A phenylalanine in a loop was the most distinctive residue of the site on the target, a protein from Cyclophyllidea annotated as a phage protein. The binder was a helical minibinder of 69 residues. All structures and effects on binding described here were predicted by a model, and none was measured in a laboratory.

Target sequence: MIAIQADSDYEAPPKDEVVVIAELQEFGGYWNMNKETAKMLKVDLGQLTSLKLPEAKNEKVWATLLVIAYLRTCLASKKNEWELVVEKAIDWLTNDQGCCDIEALTQRAEAELKKLI

Starting design: DARRIIRELRRVGRQPDGRDTAREFRRVLRRARRYVRRNPRARRHLQTAYNPVAIRLIRRRRRRRRRRQ

Predicted starting complex, target first:
């Protein structure tokens, strides 16, 4: 009896990145610094946690800035889909965490994210 | 009241896509997030109601983009 080995070059259909990002977003508007978030950003968690931005007051702020940076750079063509997700995150950064200069912080996150990809 | 906010989220989720629906969704969401900040125990309940609505909106915006092409 010869077993037919299914050699699948077929990559599973890509998960809907924007939906996954939206589902992982905490209701308050942030993302946690964990493996799921690192996987979304296509980096290793160790790399993520070792590159702390001194201006980010905590890991949740840093993770949130990185997700925003990823959406604006890697998923720029899908802005109409994630627009409200980023609005929710910016509101959390501003009103919950008291962050100023969100644009400057996200630009720093974009620069750091580029180093990790 | 969490029940009222959940009813509003579900109502907005059933509305046709458009500028008015997006405006209402933003308003209800801001209200919901403010409520959860003051009532942390409601977080999970509101998250459960919110997620399907948010995902439906994302998917409708995706379909609208495809039709323009």
């Amino acid at each position: 009896m010869i077993a037919i080995q299914a050699d699948s070059d077929y990559e599973a259909p890509p998960k809907d990145e924007v939906v996954v990002i939206a589902e992982l977003q905490e209701f308050g508007g942030y993302w946690n610094m964990n493996k799921e978030t690192a996987k979304m950003l296509k980096v290793d968690l160790g790399q993520l946690t070792s590159l702390k931005l001194p201006e980010a007051k905590n890991e949740k702020v840093w993770a949130t800035l990185l997700v925003i940076a990823y959406l604006r750079t890697c998923l720029a063509s899908k802005k109409n889909e994630w627009e409200l997700v980023v609005e929710k995150a910016i509101d959390w950064l501003t009103n919950d965490q008291g962050c100023c200069d969100i644009e400057a912080l996200t630009q720093r996150a974009e620069a750091e994210l580029k180093k990790l990809i | 009241d969490a029940r009222r906010i959940i009813r509003e989220l579900r109502r907005v989720g059933r509305q046709p896509d458009g500028r008015d629906t997006a405006r209402e969704f933003r308003r209800v969401l801001r209200r919901a997030r403010r409520y959860v900040r003051r009532n942390p125990r409601a977080r999970r309940h509101l998250q459960t109601a919110y997620n399907p609505v948010a995902i439906r909106l994302i998917r409708r915006r995706r379909r609208r983009r495809r039709r323009r092409q």

At the start, binder helices 2 and 3 surrounded that phenylalanine, target F27, with L29, A32, R33, V36, L46, Q47 and Y50. Binder F25 and R26 lay against target L84, while binder I55 and I58 covered target V19 and V18. Farther along helix 3, R61, R62 and R65 met a largely acidic target patch made of D16, N80, E81 and E83.

The first variant, R to A at position 37 with Y to R at position 50, scored far below the starting design. It could not be placed reliably on the target. Binder R37 had only grazed target D96, whereas binder Y50 had rested on target F27, so the missing aromatic ring seemed the likelier cause.

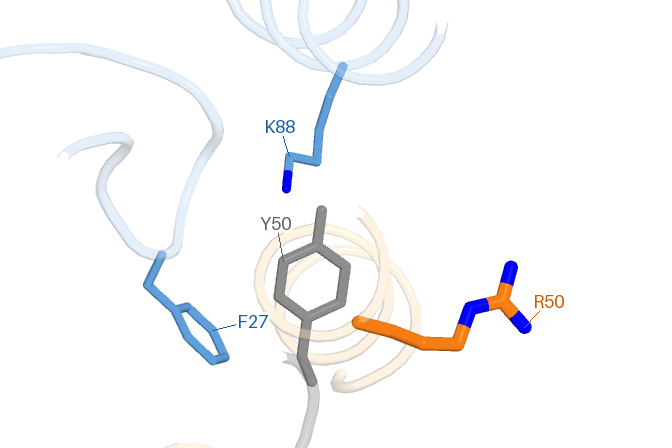
Y to R at position 50 near target F27 and K88, with the old side chain gray, the new one orange and target residues blue. Here and below, any dashes link polar atoms that lie close in one sampled model; a bond that most other predictions lack is treated as absent in the text.

Q to H at position 47 and N to L at position 51 were predicted to strengthen binding. Binder H47 stayed against target F27, though without the glutamine's hydrogen bond to its backbone. Binder L51 reached target E23, where the asparagine had made no lasting contact, and packing along the glutamate's carbon chain may have outweighed the lost bond. Both substitutions were carried forward.

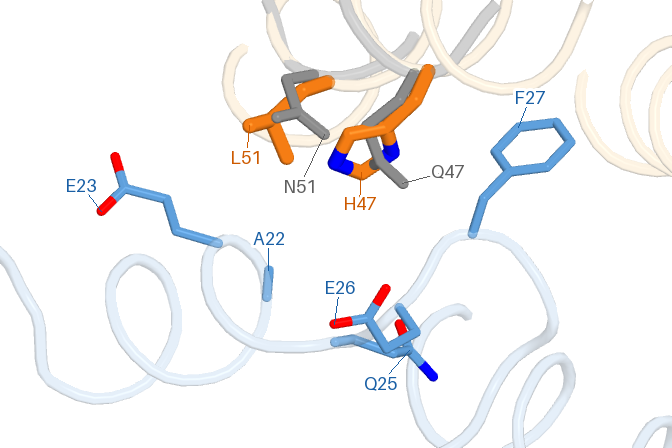
Q to H at position 47 and N to L at position 51, beside target E23 and F27.

With R to K at position 43, Y to P at 50, R to K at 59 and R to Q at 61, predicted affinity was far lower than for the best design so far. No trustworthy complex emerged. Proline removed a ring from target F27 and probably distorted helix 3, while glutamine lacked the charge that binder R61 had paired with target E83.

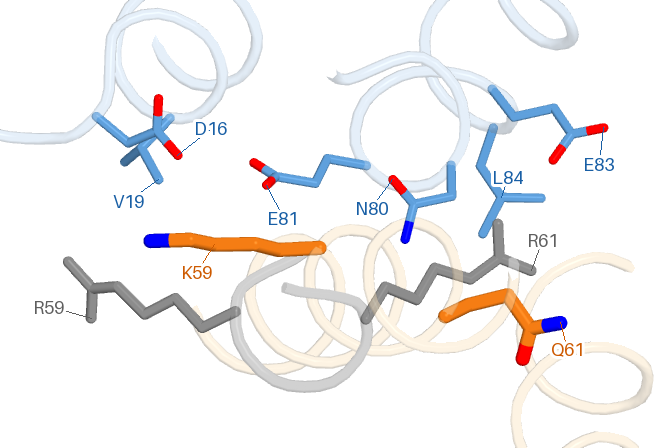
R to Q at position 61 and R to K at position 59, laid onto the earlier pose near target V19, N80 and E83.

R to Y at position 59 and R to T at position 65 were predicted to impair binding severely, and the binder's placement became uncertain. Binder R59 had merely brushed target V19, and binder R65 had hydrogen bonded to the backbone of target S77. These modest contacts did not explain so large a drop, although losing positive charge near an acidic surface may have contributed.

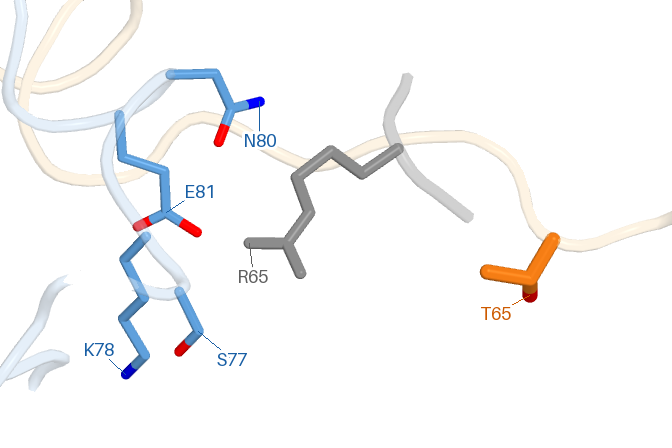
R to T at position 65, overlaid on the earlier pose beside target S77 and E81.

The next variant combined R to L at position 33 with A to L at position 54, and it scored above the best design so far. Binder L33 gave up the arginine's salt bridge to target D91 but nestled against target F27 and G28. Binder L54 touched target V85, where alanine had made no steady contact. Added nonpolar burial plausibly repaid the lost charge pair, and both leucines were kept.

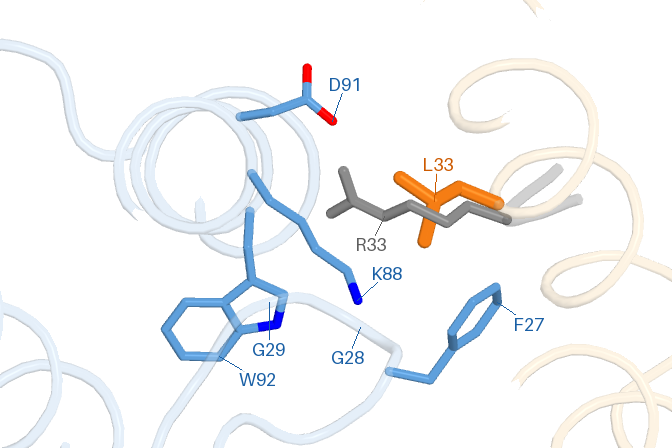
R to L at position 33 among target F27, G28, K88 and D91.

V to A at position 36 and R to K at position 37 left predicted affinity essentially unchanged. The smaller alanine still touched target F27, and the lysine formed a salt bridge with target D96. The new charge pair came with no net gain, and neither substitution was retained.

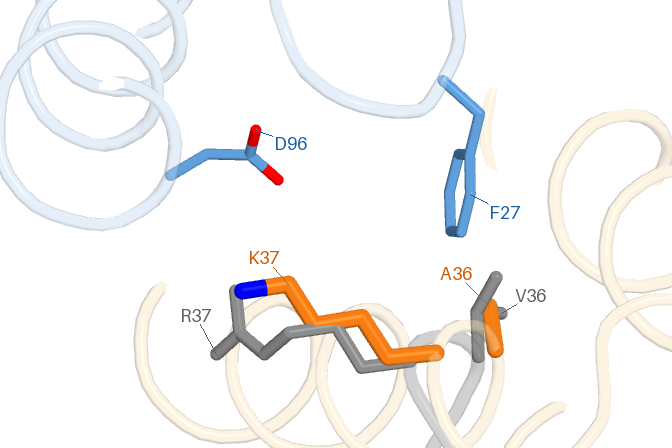
V to A at position 36 and R to K at position 37, with target F27 and D96.

Changing L to I at position 29, R to F at 43, Y to W at 50 and R to D at 61 was predicted to weaken binding sharply. The model found no dependable arrangement. Binder L29, R43 and Y50 had all lined target F27, so their replacements may have misshaped its pocket. Aspartate also put a negative charge where arginine had paired with target E83.

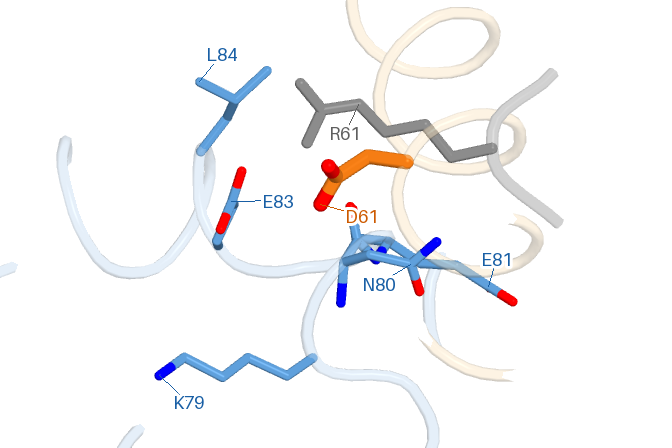
R to D at position 61, superimposed on the earlier pose near target N80, E81 and E83.

A variant with Y to D at position 50 and R to S at position 64 scored far below the best design so far, with no reliable binding mode. Binder R64 had been marginal, but binder Y50 had packed against target F27 and K88 and hydrogen bonded to the latter. A short, charged aspartate was probably a poor neighbor for the target's ring.

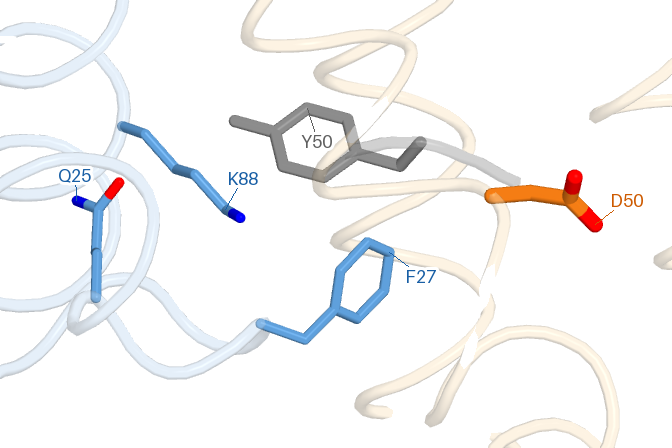
Y to D at position 50, laid onto the earlier pose beside target F27 and K88.

Predicted affinity was much lower after F to L at position 25, R to V at 43, H to D at 47 and R to A at 62. The new contacts could not be read with confidence. The old side chains had engaged target L84, F27, D16 and E81, so much of the interface changed at once and no single cause could be assigned.

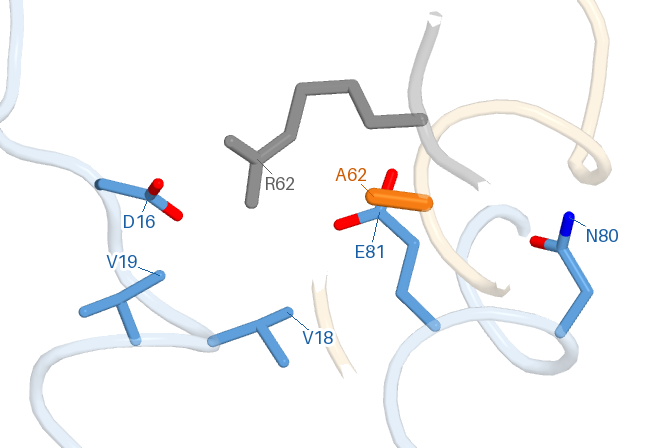
R to A at position 62, overlaid on the earlier pose near target D16 and E81.

F to I at position 25 together with R to F at position 59 was predicted to impair binding greatly. Binder F59 gained packing against target V19, but binder I25 no longer held target L84, and binder L29 came away from target F27 and K88. This suggested that helix 2 had loosened, at a cost the new contact could not cover.

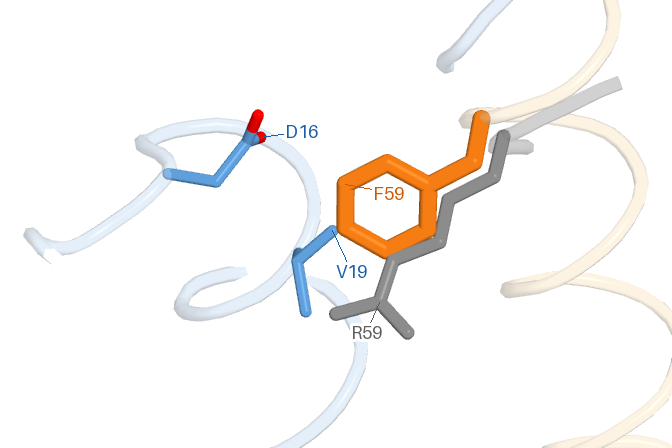
R to F at position 59 next to target D16 and V19.

L to Q at position 33, R to T at 43, L to I at 57 and R to A at 62 gave higher predicted affinity. Binder Q33 and T43 both remained on target F27, and binder I57 only skimmed target L84. Binder A62 lost the salt bridges to target D16 and E81 but still touched E81, which binder R61 now packed against too. The contacts offered no clear explanation for the gain. This variant became the best design so far.

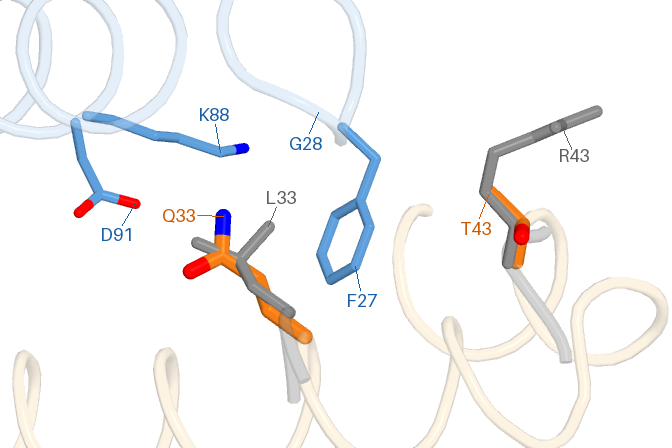
L to Q at position 33 and R to T at position 43, with target F27, G28 and D91.

Substituting H to F at position 47 and R to S at position 65 was predicted to weaken binding markedly, leaving no convincing placement. Serine could not replace the salt bridge from binder R65 to target E81, which perhaps mattered more with binder R62 gone. The larger ring at 47 might also have fitted poorly against target F27.

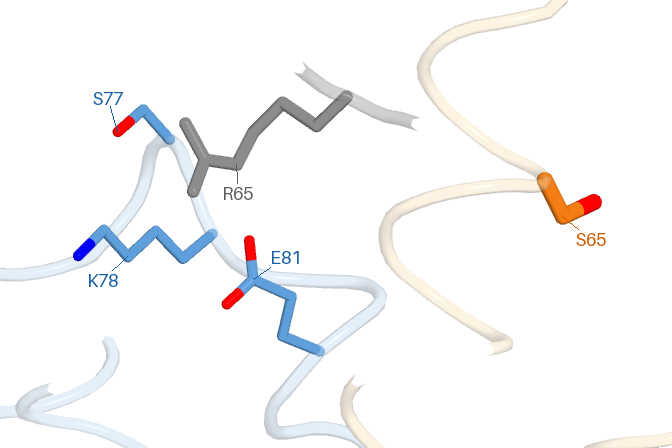
R to S at position 65, superimposed on the earlier pose by target K78 and E81.

The pairing of A to K at position 32 with I to L at position 58 scored far below the best design so far. Binder A32 had sat against target F27, whereas the lysine lay near the like charge of target K88, and binder L29, Q33 and V36 all lost touch with the ring. Binder L58 shifted from target V18 to V19. The disrupted pocket looked like the greater harm.

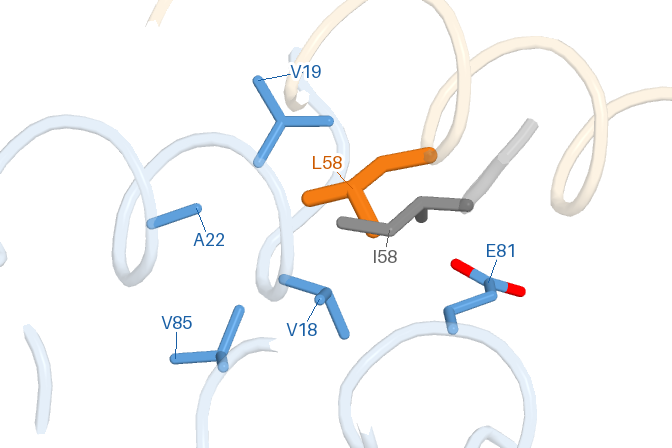
I to L at position 58 among target V18, V19 and E81.

For R to M at position 26, V to M at 36, L to S at 51 and R to H at 61, predicted affinity was far lower, and the modelled complex was unreliable. The arginines had formed salt bridges with target E87 and E83, while the valine and leucine had packed against target F27 and E23. Any of these changes could have contributed.

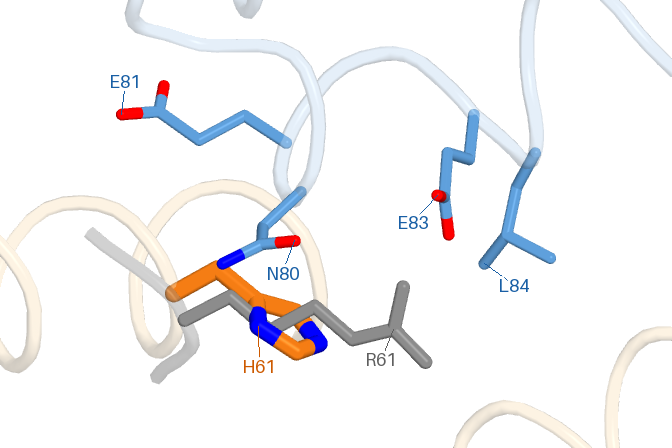
R to H at position 61 near target N80, E81 and E83.

V to Y at position 36 and H to A at position 47 were predicted to impair binding heavily. Both original residues had bordered target F27, and the variant had no well-defined position on the target. Tyrosine may have crowded one side of the pocket while alanine left a gap in the other.

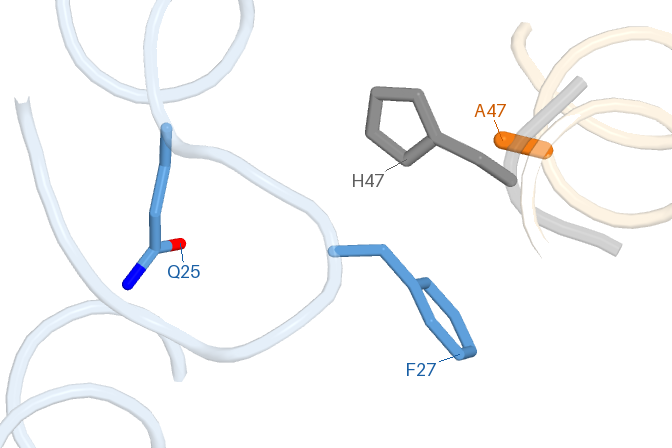
H to A at position 47, laid onto the earlier pose beside target Q25 and F27.

With L to K at position 51 and A to L at position 62, the variant scored below the best design so far. Binder K51 added hydrogen bonds to the backbone of target A22 and Q25, and binder L62 spread onto target D16 and K78. However, binder L29 left target F27 and binder I58 left target E81, so the additions apparently came at the expense of more useful packing.

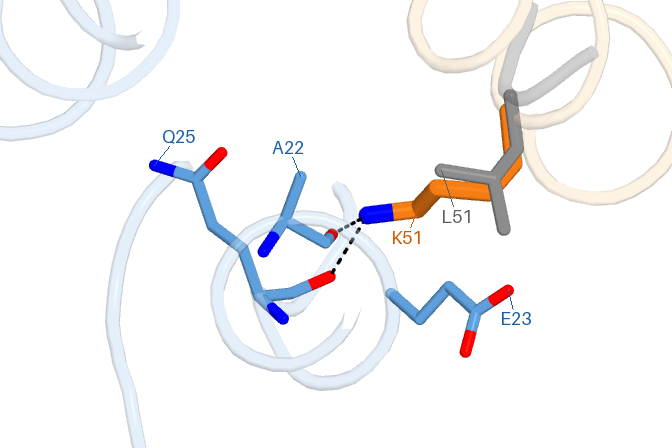
L to K at position 51 with target A22, E23 and Q25.

L to I at position 54, I to V at 58 and R to I at 61 were predicted to weaken binding. Packing against target L84, V18, N80 and E81 survived, but binder I61 could make neither the arginine's hydrogen bond to the target N80 backbone nor its salt bridge to target E83. Those losses were a plausible cause, though binder Q33 also slipped off target F27.

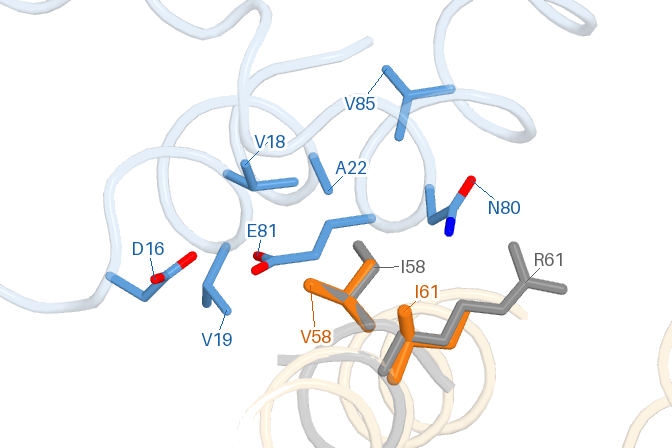
I to V at position 58 and R to I at position 61, near target V18, V19, N80 and E81.

Y to F at position 50 plus L to D at position 51 resulted in lower predicted affinity. Binder F50 kept its ring on target F27 but lost both the packing and the hydroxyl's hydrogen bond with target K88. Binder D51 hardly reached target E23, whose like charge may have repelled it.

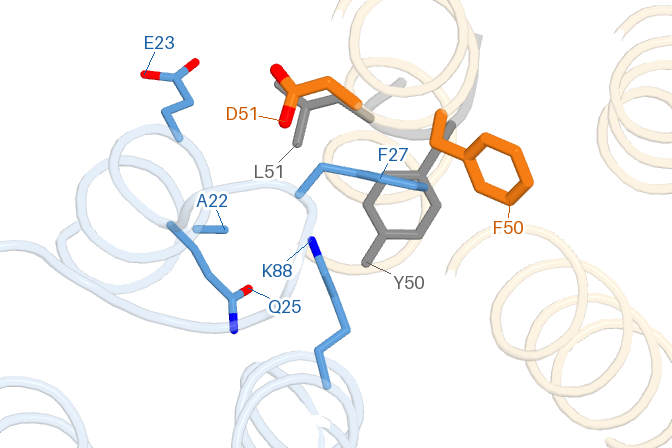
Y to F at position 50 and L to D at position 51, beside target E23, F27 and K88.

Q to M at position 15, Q to L at 33 and P to A at 52 were predicted to improve binding. Binder L33 touched target F27 as glutamine had, but with a wholly nonpolar side chain. Positions 15 and 52 made no steady target contact before or after, though removing proline may have steadied helix 3. The gain came even as binder Y50 lost its hydrogen bond to target K88, and all three substitutions were kept.

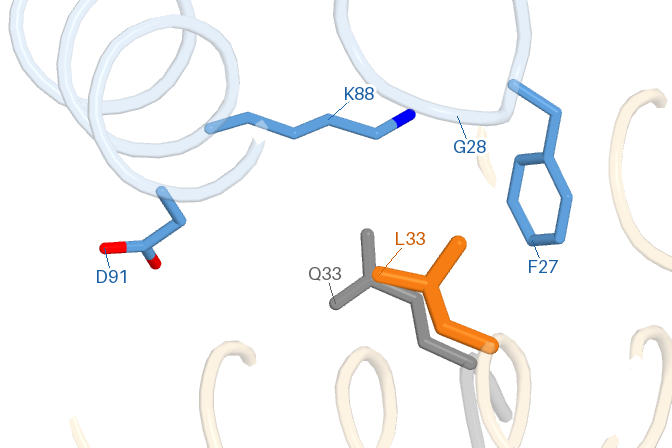
Q to L at position 33 with target F27, G28, K88 and D91.

That variant was the best overall, scoring far above the starting design with a confidently predicted interface.

Final design: DARRIIRELRRVGRMPDGRDTAREFRRVLRRALRYVRRNPRATRHLHTAYLAVLIRIIRRRARRRRRRQ

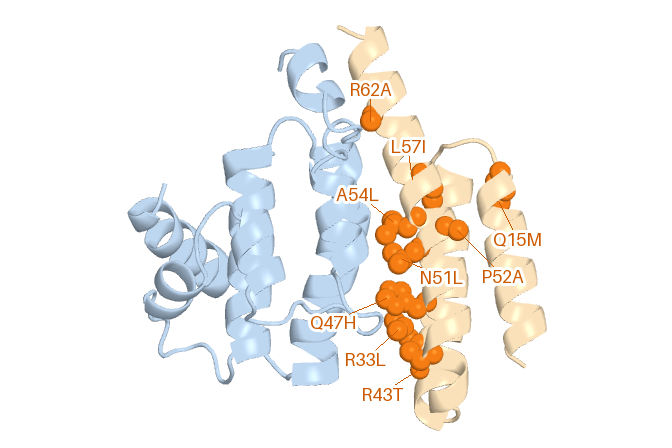
The final complex, with the target pale blue, the binder pale orange and side chains that differ from the start as orange spheres.

The predictions favored, above all, a snug and largely nonpolar pocket for target F27, built from binder L29, A32, L33, V36, T43, L46, H47 and Y50. A small residue suited position 32 and tyrosine suited position 50, where every variant with a replacement fared worse, while positions 33 and 43 tolerated more variety. Along the target's helices, they favored hydrophobic cover: binder F25, L54 and I57 over target L84 and V85, and binder L51, I55 and I58 over target E23, V19 and V18. Arginines at binder positions 26, 61 and 65 matched target E87, E83 and E81, whereas the salt bridges from positions 33 and 62 were dispensable.

Because substitutions always came in groups, these preferences remained inferences. The models generally disfavored variants that brought new charge or much greater bulk into the pocket, placed aspartate opposite the target's glutamates, put proline into helix 3, or gained outlying contacts while loosening the hold on target F27.